# Varying an antibody Fv against a bacterial DUF4160 domain-containing protein

The target, a DUF4160 domain-containing protein: MPKISEFFGIRIFMYWNDHNPPHFHAEYNDLKALISIQDGVVIEGMLPNRQLKLVLAWCEIHKSELMENWLIAEQHGEIHKIKPLQ

The starting Fv, with VH and VL each numbered sequentially: VH: EVQLVQSGAEVKKPGESLKISCKGSGYTFTNYLIGWVRQMPGKGLEWMGDINLKELKTTYSEKFKVQVTISADKSISTAYLQWSSLKASDTAMYYCARRNSNRKSPVLLALEYWGQGTLVTVSS VL: DIVMTQTPLSLSVTPGQPASISCRSSQSLELYDGVSLLHWYLQKPGQSPQLLIYKASNRLSGVPDRFSGSGSGTDFTLKISRVEAEDVGVYYCSQVRHLPITFGQGTKVEIK

Here is the predicted structure of the unmutated complex.
Amino acid sequence: MPKISEFFGIRIFMYWNDHNPPHFHAEYNDLKALISIQDGVVIEGMLPNRQLKLVLAWCEIHKSELMENWLIAEQHGEIHKIKPLQ
Amino acid sequence: EVQLVQSGAEVKKPGESLKISCKGSGYTFTNYLIGWVRQMPGKGLEWMGDINLKELKTTYSEKFKVQVTISADKSISTAYLQWSSLKASDTAMYYCARRNSNRKSPVLLALEYWGQGTLVTVSS
Amino acid sequence: DIVMTQTPLSLSVTPGQPASISCRSSQSLELYDGVSLLHWYLQKPGQSPQLLIYKASNRLSGVPDRFSGSGSGTDFTLKISRVEAEDVGVYYCSQVRHLPITFGQGTKVEIK
């Protein structure tokens, strides 16, 4: 699984050939959520409120990098790590 | 210095097999894609497909996916283009090119560096 | 597949005069940030293609400043402000926004 970032116990993943809309996967403990990159919302699953706020803030800060990673993933390139939320 | 060096020209008969090579040097081979491009005599450029060298995942143009096999050997930094049964219509120049999949590169996904080409001639 | 259409297909230019090549795509080549994934290549006689302009308007290091690219979305232009003998060859536009990668037909530039 290509982990692209990790912060505050939250792990972020992105995969080749994933379905639209452009999204990433966020995991915290046993909870998993899919986050729409452009809309900044949960499209599947859930995270606890505090962790979700952190993920959505991180998503907004890195939106263009996330969209570039999505393009690269669509063309089977190497998905690159993104700076953690600090 | 980034270099892509291709195997030499080939003269073949219809029905014969062929495997041509593209050796990369001057960079970390597995960090990039290698694409193959066909140029028929007097014609333009046609993308045939790519290989992701880290995962050895191939992606083919629909036109070429049943006609050729793209592969690689990471241990010798070499990508391959292969036919099991050549046709006269396979006569062309074949280029390999490195595609940059690095998000930080200004030339993202471009065919940045090209090999010198391998001329394949298929005639009876 | 995205169709790339170049005009003209052939161009004969007096040395020192400008040249202009048009490239049109059948779909937008813009990324989500507005950047167009349109590249220009030059294939000099007997040589491999070489990258000239990337992302519509950016010259690769070592490319003379007489070359300039412009355009966005679906309409793109390559200009040579003063054509020199070394500029002879075939110019291709290419898109990498969507697979399959596609090229224009090529524009042959000659000195008359």

All structures and binding outcomes here are computed predictions, untested by experiment.

## Round 1

The changes are VH Arg99→Lys and Leu109→Glu in CDR-H3, with VL Val96→Ile in CDR-L3. VH Arg99 and the VL Val96 backbone hydrogen-bond to target Gln75, while VH Leu109 rests on target Leu71.

Computed binding is far weaker, so the starting design remains the incumbent. No reliable pose emerges. Placing a carboxylate against a leucine is a plausible cause, though the changes are not tested separately.

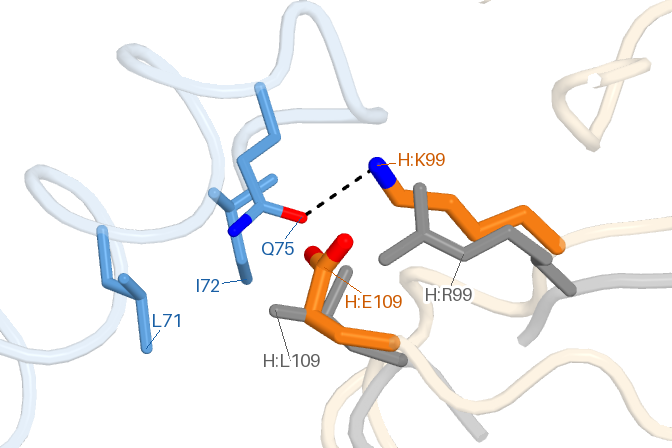
VH Leu109→Glu and Arg99→Lys, with old side chains gray, new ones orange, and target Leu71, Ile72 and Gln75 blue. The close-ups each come from a single predicted structure, whose polar contacts are dashed; the discussion ignores those that don't recur across predictions.

## Round 2

VH Asn31→Arg in CDR-H1 and Glu55→Met in CDR-H2 accompany VL Val96→Thr. The old residues respectively graze target Glu78, lie against target Trp16 and bond through the backbone to target Gln75.

The variant shows essentially unchanged predicted binding and is set aside. VH Arg31 hydrogen-bonds to target His80, while the other two positions keep their contacts. A backbone bond probably leaves some freedom in the side chain at VL 96.

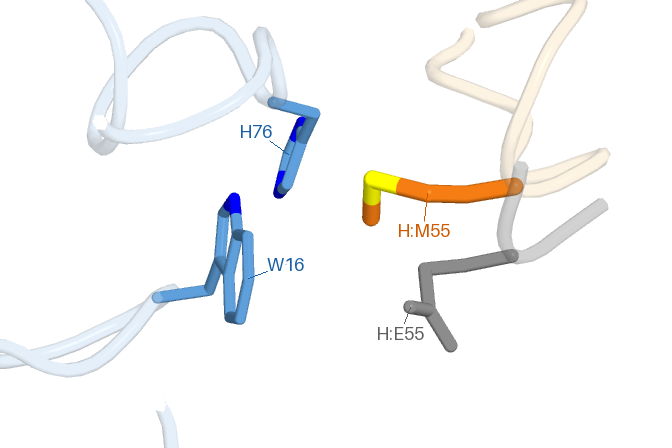
VH Glu55→Met beside target Trp16 and His76.

## Round 3

VH Ser101→Asp alters a CDR-H3 residue that touches target Gly77 and bonds through its backbone to target His80.

The predicted verdict is about the same binding, and the incumbent stays. Aspartate keeps both contacts and adds a hydrogen bond to the target Glu78 backbone. Lost CDR-H2 contacts with target Trp16 may offset that gain.

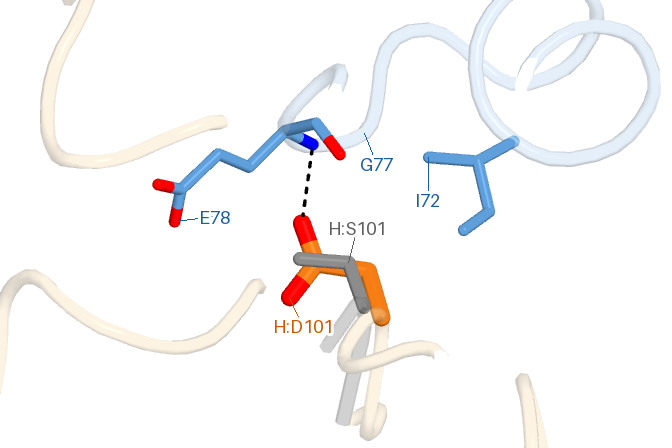
VH Ser101→Asp with target Ile72, Gly77 and Glu78.

## Round 4

VH Asn31→Arg is paired with VH Leu109→His, replacing residues that skim target Glu78 and press against target Leu71, respectively.

This binder is predicted to stick far worse than the incumbent and is dropped. It cannot be confidently placed on the target. Since VH Arg31 is tolerated in round 2, suspicion falls on histidine, which, like glutamate, may be too polar for this spot.

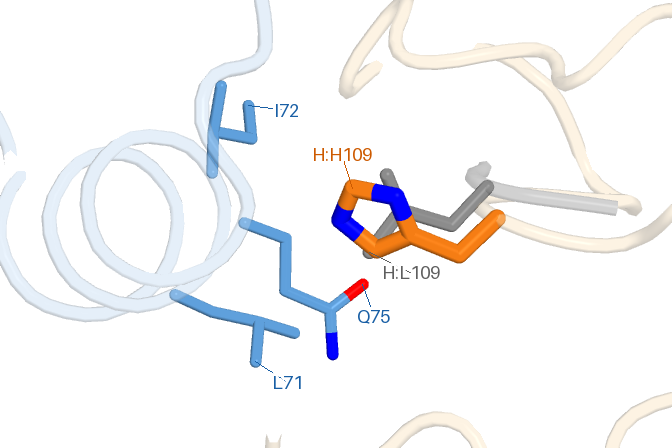
VH Leu109→His with target Leu71, Ile72 and Gln75.

## Round 5

VL Leu31→Val shortens a CDR-L1 side chain that lies against target Leu71.

Binding is computed to be tighter, making this the incumbent. Valine keeps the contact, while VH Arg103 and Leu109 gain packing against target Ile72, and VH Leu108 against target Glu68. VL Asp33 also loses its like-charge approach to target Glu68. The benefit may therefore come from the neighbouring residues settling differently.

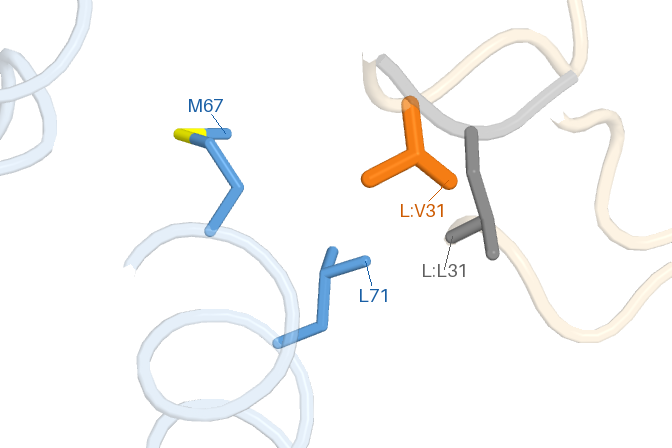
VL Leu31→Val beside target Met67 and Leu71.

## Round 6

VH Glu55→Ser and Asn102→Ser replace a residue now only brushing target Trp16 and a CDR-H3 residue resting on target His80.

The variant shows improved predicted binding, and both changes carry forward. Neither serine holds a steady contact, but target Glu78 gains a hydrogen bond from VH Asn52 and packing from VH Lys54. Removing a negative charge may help CDR-H2 approach that glutamate, although neither change is isolated.

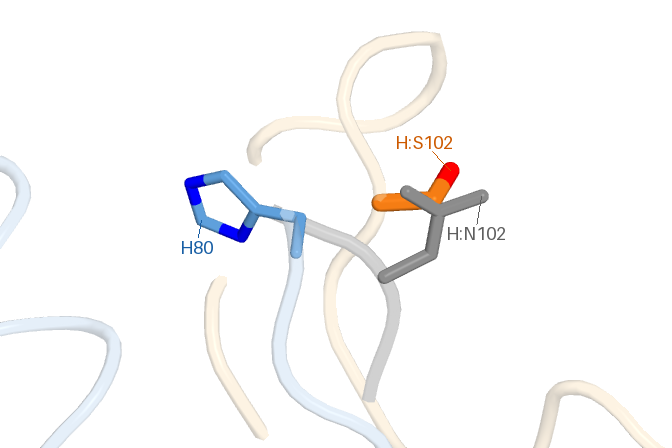
VH Asn102→Ser beside target His80.

## Round 7

VH Arg103→His in CDR-H3 comes with VL Val31→Leu. The arginine lies against target His80 and Lys81, bonding to the latter's backbone, and the valine touches target Leu71.

The computed verdict is roughly unchanged binding, so neither is kept. Histidine retains only target His80, whereas leucine spans target Met67, Glu68 and Leu71. The losses and gains may cancel.

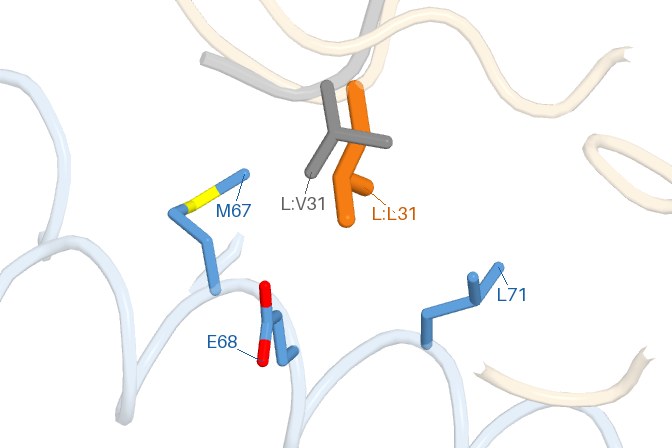
VL Val31→Leu with target Met67, Glu68 and Leu71.

## Round 8

VH Ser101→Tyr joins VL Val31→Leu and Val96→Ile. In the incumbent, these positions contact target Ile72, Leu71 and, through a backbone bond, Gln75, respectively.

The binder bearing all three is predicted to stick better and becomes the incumbent. Tyrosine covers target Ile72, Gly77 and Glu78, and its backbone bonds to target His80. Leucine again broadens the CDR-L1 contact, and isoleucine preserves the backbone bond. Together, the added packing plausibly outweighs two lost salt bridges, from VH Lys54 to target Glu78 and from VL Lys55 to target Glu68.

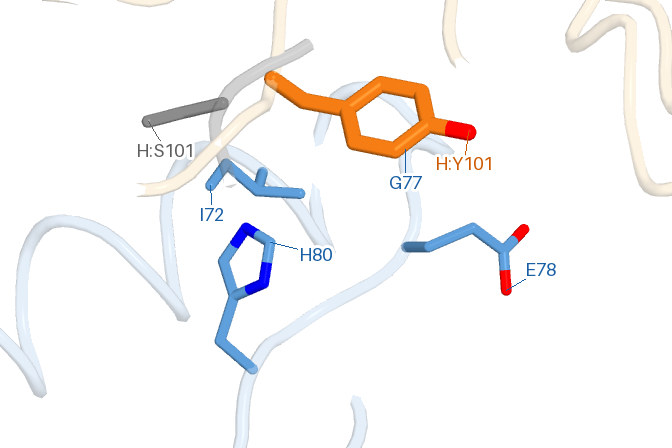
VH Ser101→Tyr with target Ile72, Gly77, Glu78 and His80.

## Round 9

The changes are VH Asn52→Arg in CDR-H2, VH Tyr101→Leu, and VL Leu37→Phe in CDR-L1. The asparagine hydrogen-bonds to target Glu78 and the target His76 backbone, the tyrosine covers target Ile72, Gly77 and Glu78, and the leucine meets target Leu71.

Computed binding is far weaker, and the incumbent stands. VH Arg52 loses the bond to target Glu78, VH Leu101 keeps only its backbone bond, and VL Phe37 still meets target Leu71. The two VH losses are likely contributors, but the blame cannot be divided.

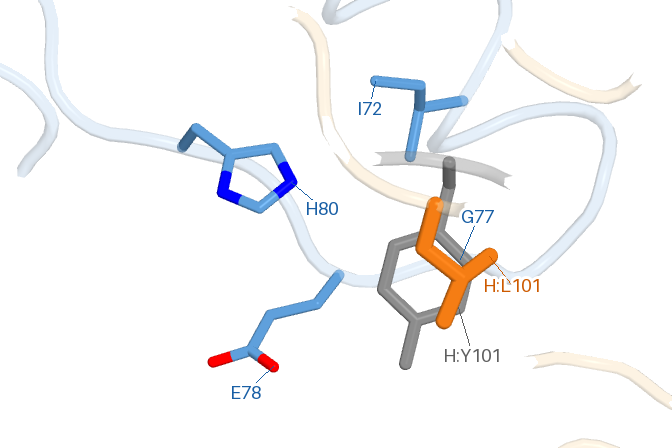
VH Tyr101→Leu with target Ile72, Gly77, Glu78 and His80.

## Round 10

VH Lys57→Thr in CDR-H2 accompanies VH Ser102→Gln and VL Leu31→Val. The lysine rests on target His76, the serine grazes target His80, and the leucine spans target Met67, Glu68 and Leu71.

The variant shows similar predicted binding and is not adopted. Threonine and glutamine make only glancing contacts, and valine retains just target Met67. The thinner packing has no evident cost, which the contacts do not explain.

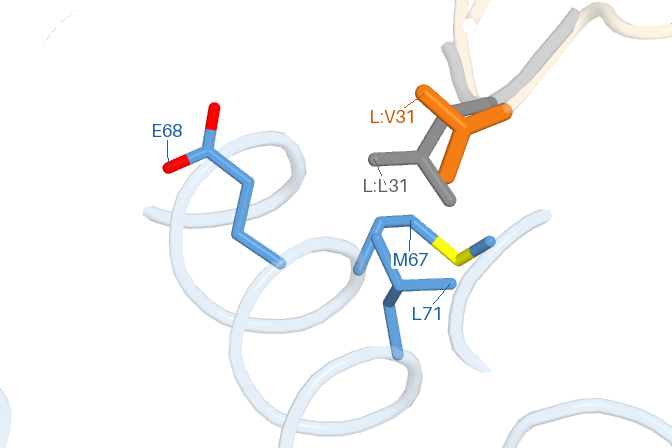
VL Leu31→Val with target Met67, Glu68 and Leu71.

## Round 11

VH Lys57→Tyr, VH Ser102→Gln and VL Leu37→Met replace residues touching target His76, His80 (faintly) and Leu71, respectively.

The predicted verdict is essentially unchanged binding, leaving the incumbent in place. Each new residue reproduces its predecessor's contact, suggesting that these positions accept some variety.

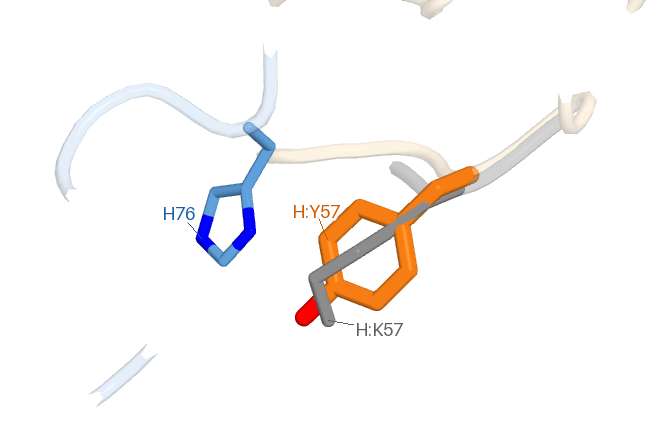
VH Lys57→Tyr beside target His76.

## Round 12

VH Asn100→Asp, Arg103→His and Glu112→Asp all fall in CDR-H3. Only the arginine has steady target contacts: a salt bridge to Glu65, packing against His80 and a bond to the Lys81 backbone.

This binder is expected to stick better than the incumbent and replaces it. Histidine keeps only target His80, and neither aspartate engages the target steadily, so contacts do not explain the gain. An effect on loop shape is possible.

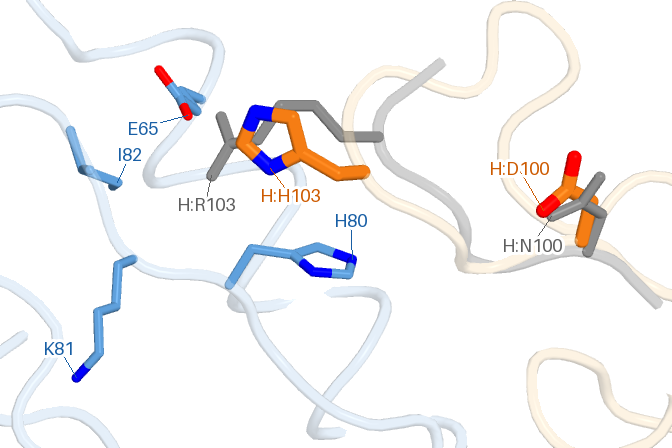
VH Arg103→His and Asn100→Asp with target Glu65, His80, Lys81 and Ile82.

## Round 13

VH Ser102→Thr adds a methyl group to a residue that just brushes target His80.

Computed binding is about the same, and serine stays. Threonine makes no lasting contact, consistent with this side chain contributing little directly.

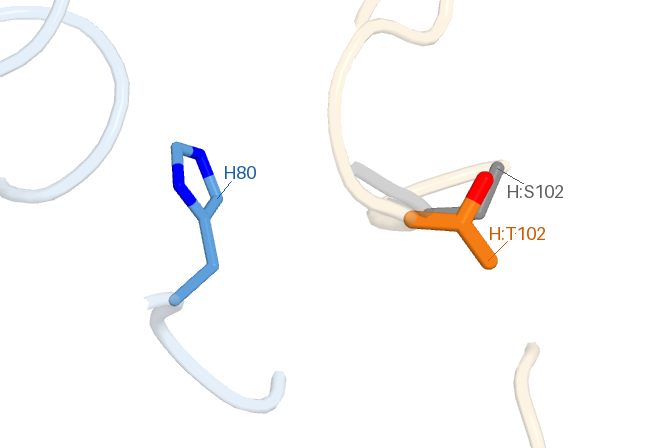
VH Ser102→Thr beside target His80.

## Round 14

VH Leu108→Phe enlarges a CDR-H3 residue nestled against Glu68, Leu71 and Ile72 on a target helix.

The variant shows reduced predicted binding and is discarded. Phenylalanine keeps those contacts, but VH Leu109 loses target Ile72 and Gln75, and VL Leu37 loses target Leu71. Despite gains elsewhere in CDR-H3, the bulky ring probably holds its neighbours off the helix.

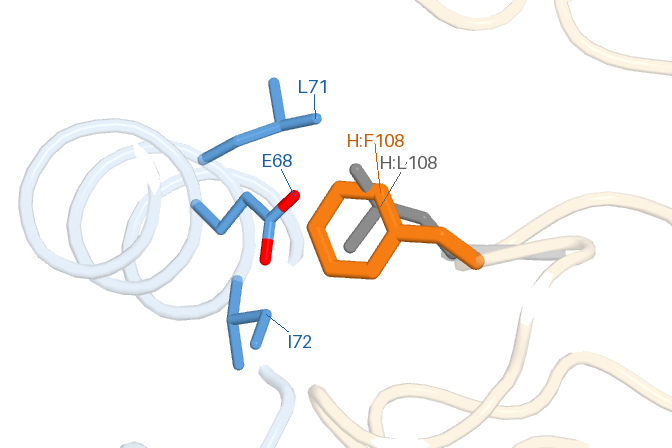
VH Leu108→Phe with target Glu68, Leu71 and Ile72.

## Round 15

VH Tyr101→Leu and Leu108→Met come with VL Leu31→Asn. The tyrosine covers target Ile72, Gly77 and Glu78. Both leucines touch target Glu68 and Leu71, with VH Leu108 also reaching target Ile72 and VL Leu31 reaching target Met67.

This binder is predicted to stick far worse, so the incumbent remains. VH Leu101 only skims the target, VH Met108 loses target Leu71, and VL Asn31 keeps that residue alone. Poorer packing across these positions is the likely cause.

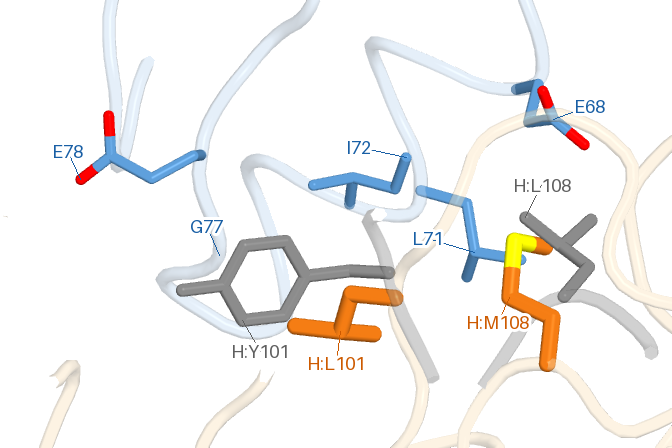
VH Tyr101→Leu and Leu108→Met with target Glu68, Leu71, Ile72, Gly77 and Glu78.

## What the predictions favor

The best design comes from round 12 and is predicted to bind far better than the start, with a confidently modelled interface. It carries VH Glu55→Ser, Asn100→Asp, Ser101→Tyr, Asn102→Ser, Arg103→His and Glu112→Asp, plus VL Val96→Ile. VL 31 is back to leucine.

Its sequence: VH: EVQLVQSGAEVKKPGESLKISCKGSGYTFTNYLIGWVRQMPGKGLEWMGDINLKSLKTTYSEKFKVQVTISADKSISTAYLQWSSLKASDTAMYYCARRDYSHKSPVLLALDYWGQGTLVTVSS VL: DIVMTQTPLSLSVTPGQPASISCRSSQSLELYDGVSLLHWYLQKPGQSPQLLIYKASNRLSGVPDRFSGSGSGTDFTLKISRVEAEDVGVYYCSQIRHLPITFGQGTKVEIK

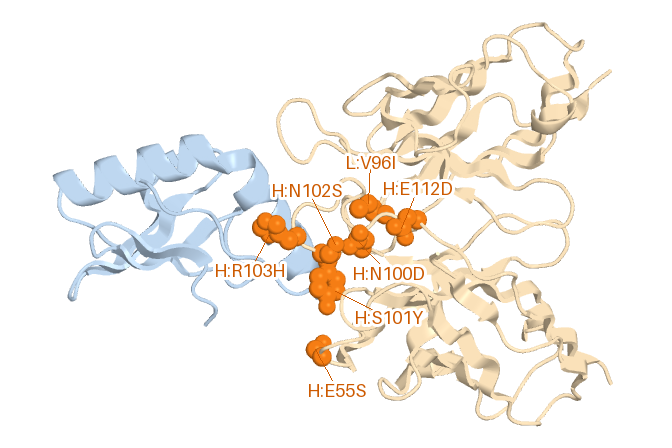
The final complex, with the target pale blue, the binder pale orange and side chains that differ from the start as orange spheres.

The predictions favor moderately sized aliphatic side chains against the target helix around Leu71 and Ile72. Leucines at VH 108, VH 109, VL 31 and VL 37 supply them, with valine also workable at VL 31 and methionine at VL 37. Toward the adjoining target loop, the best design places tyrosine at VH 101 and histidine at VH 103. It also preserves hydrogen bonds from VH Asn52 to target His76 and Glu78, from VH Arg99 and the VL 96 backbone to target Gln75, and has one from VL Tyr32 to target Glu68. VH 57 and 102 appear permissive.

The predictions argue against phenylalanine at VH 108. They also disfavor polar or charged residues at VH 109 and leucine in place of VH Tyr101, though that evidence comes only from combined changes.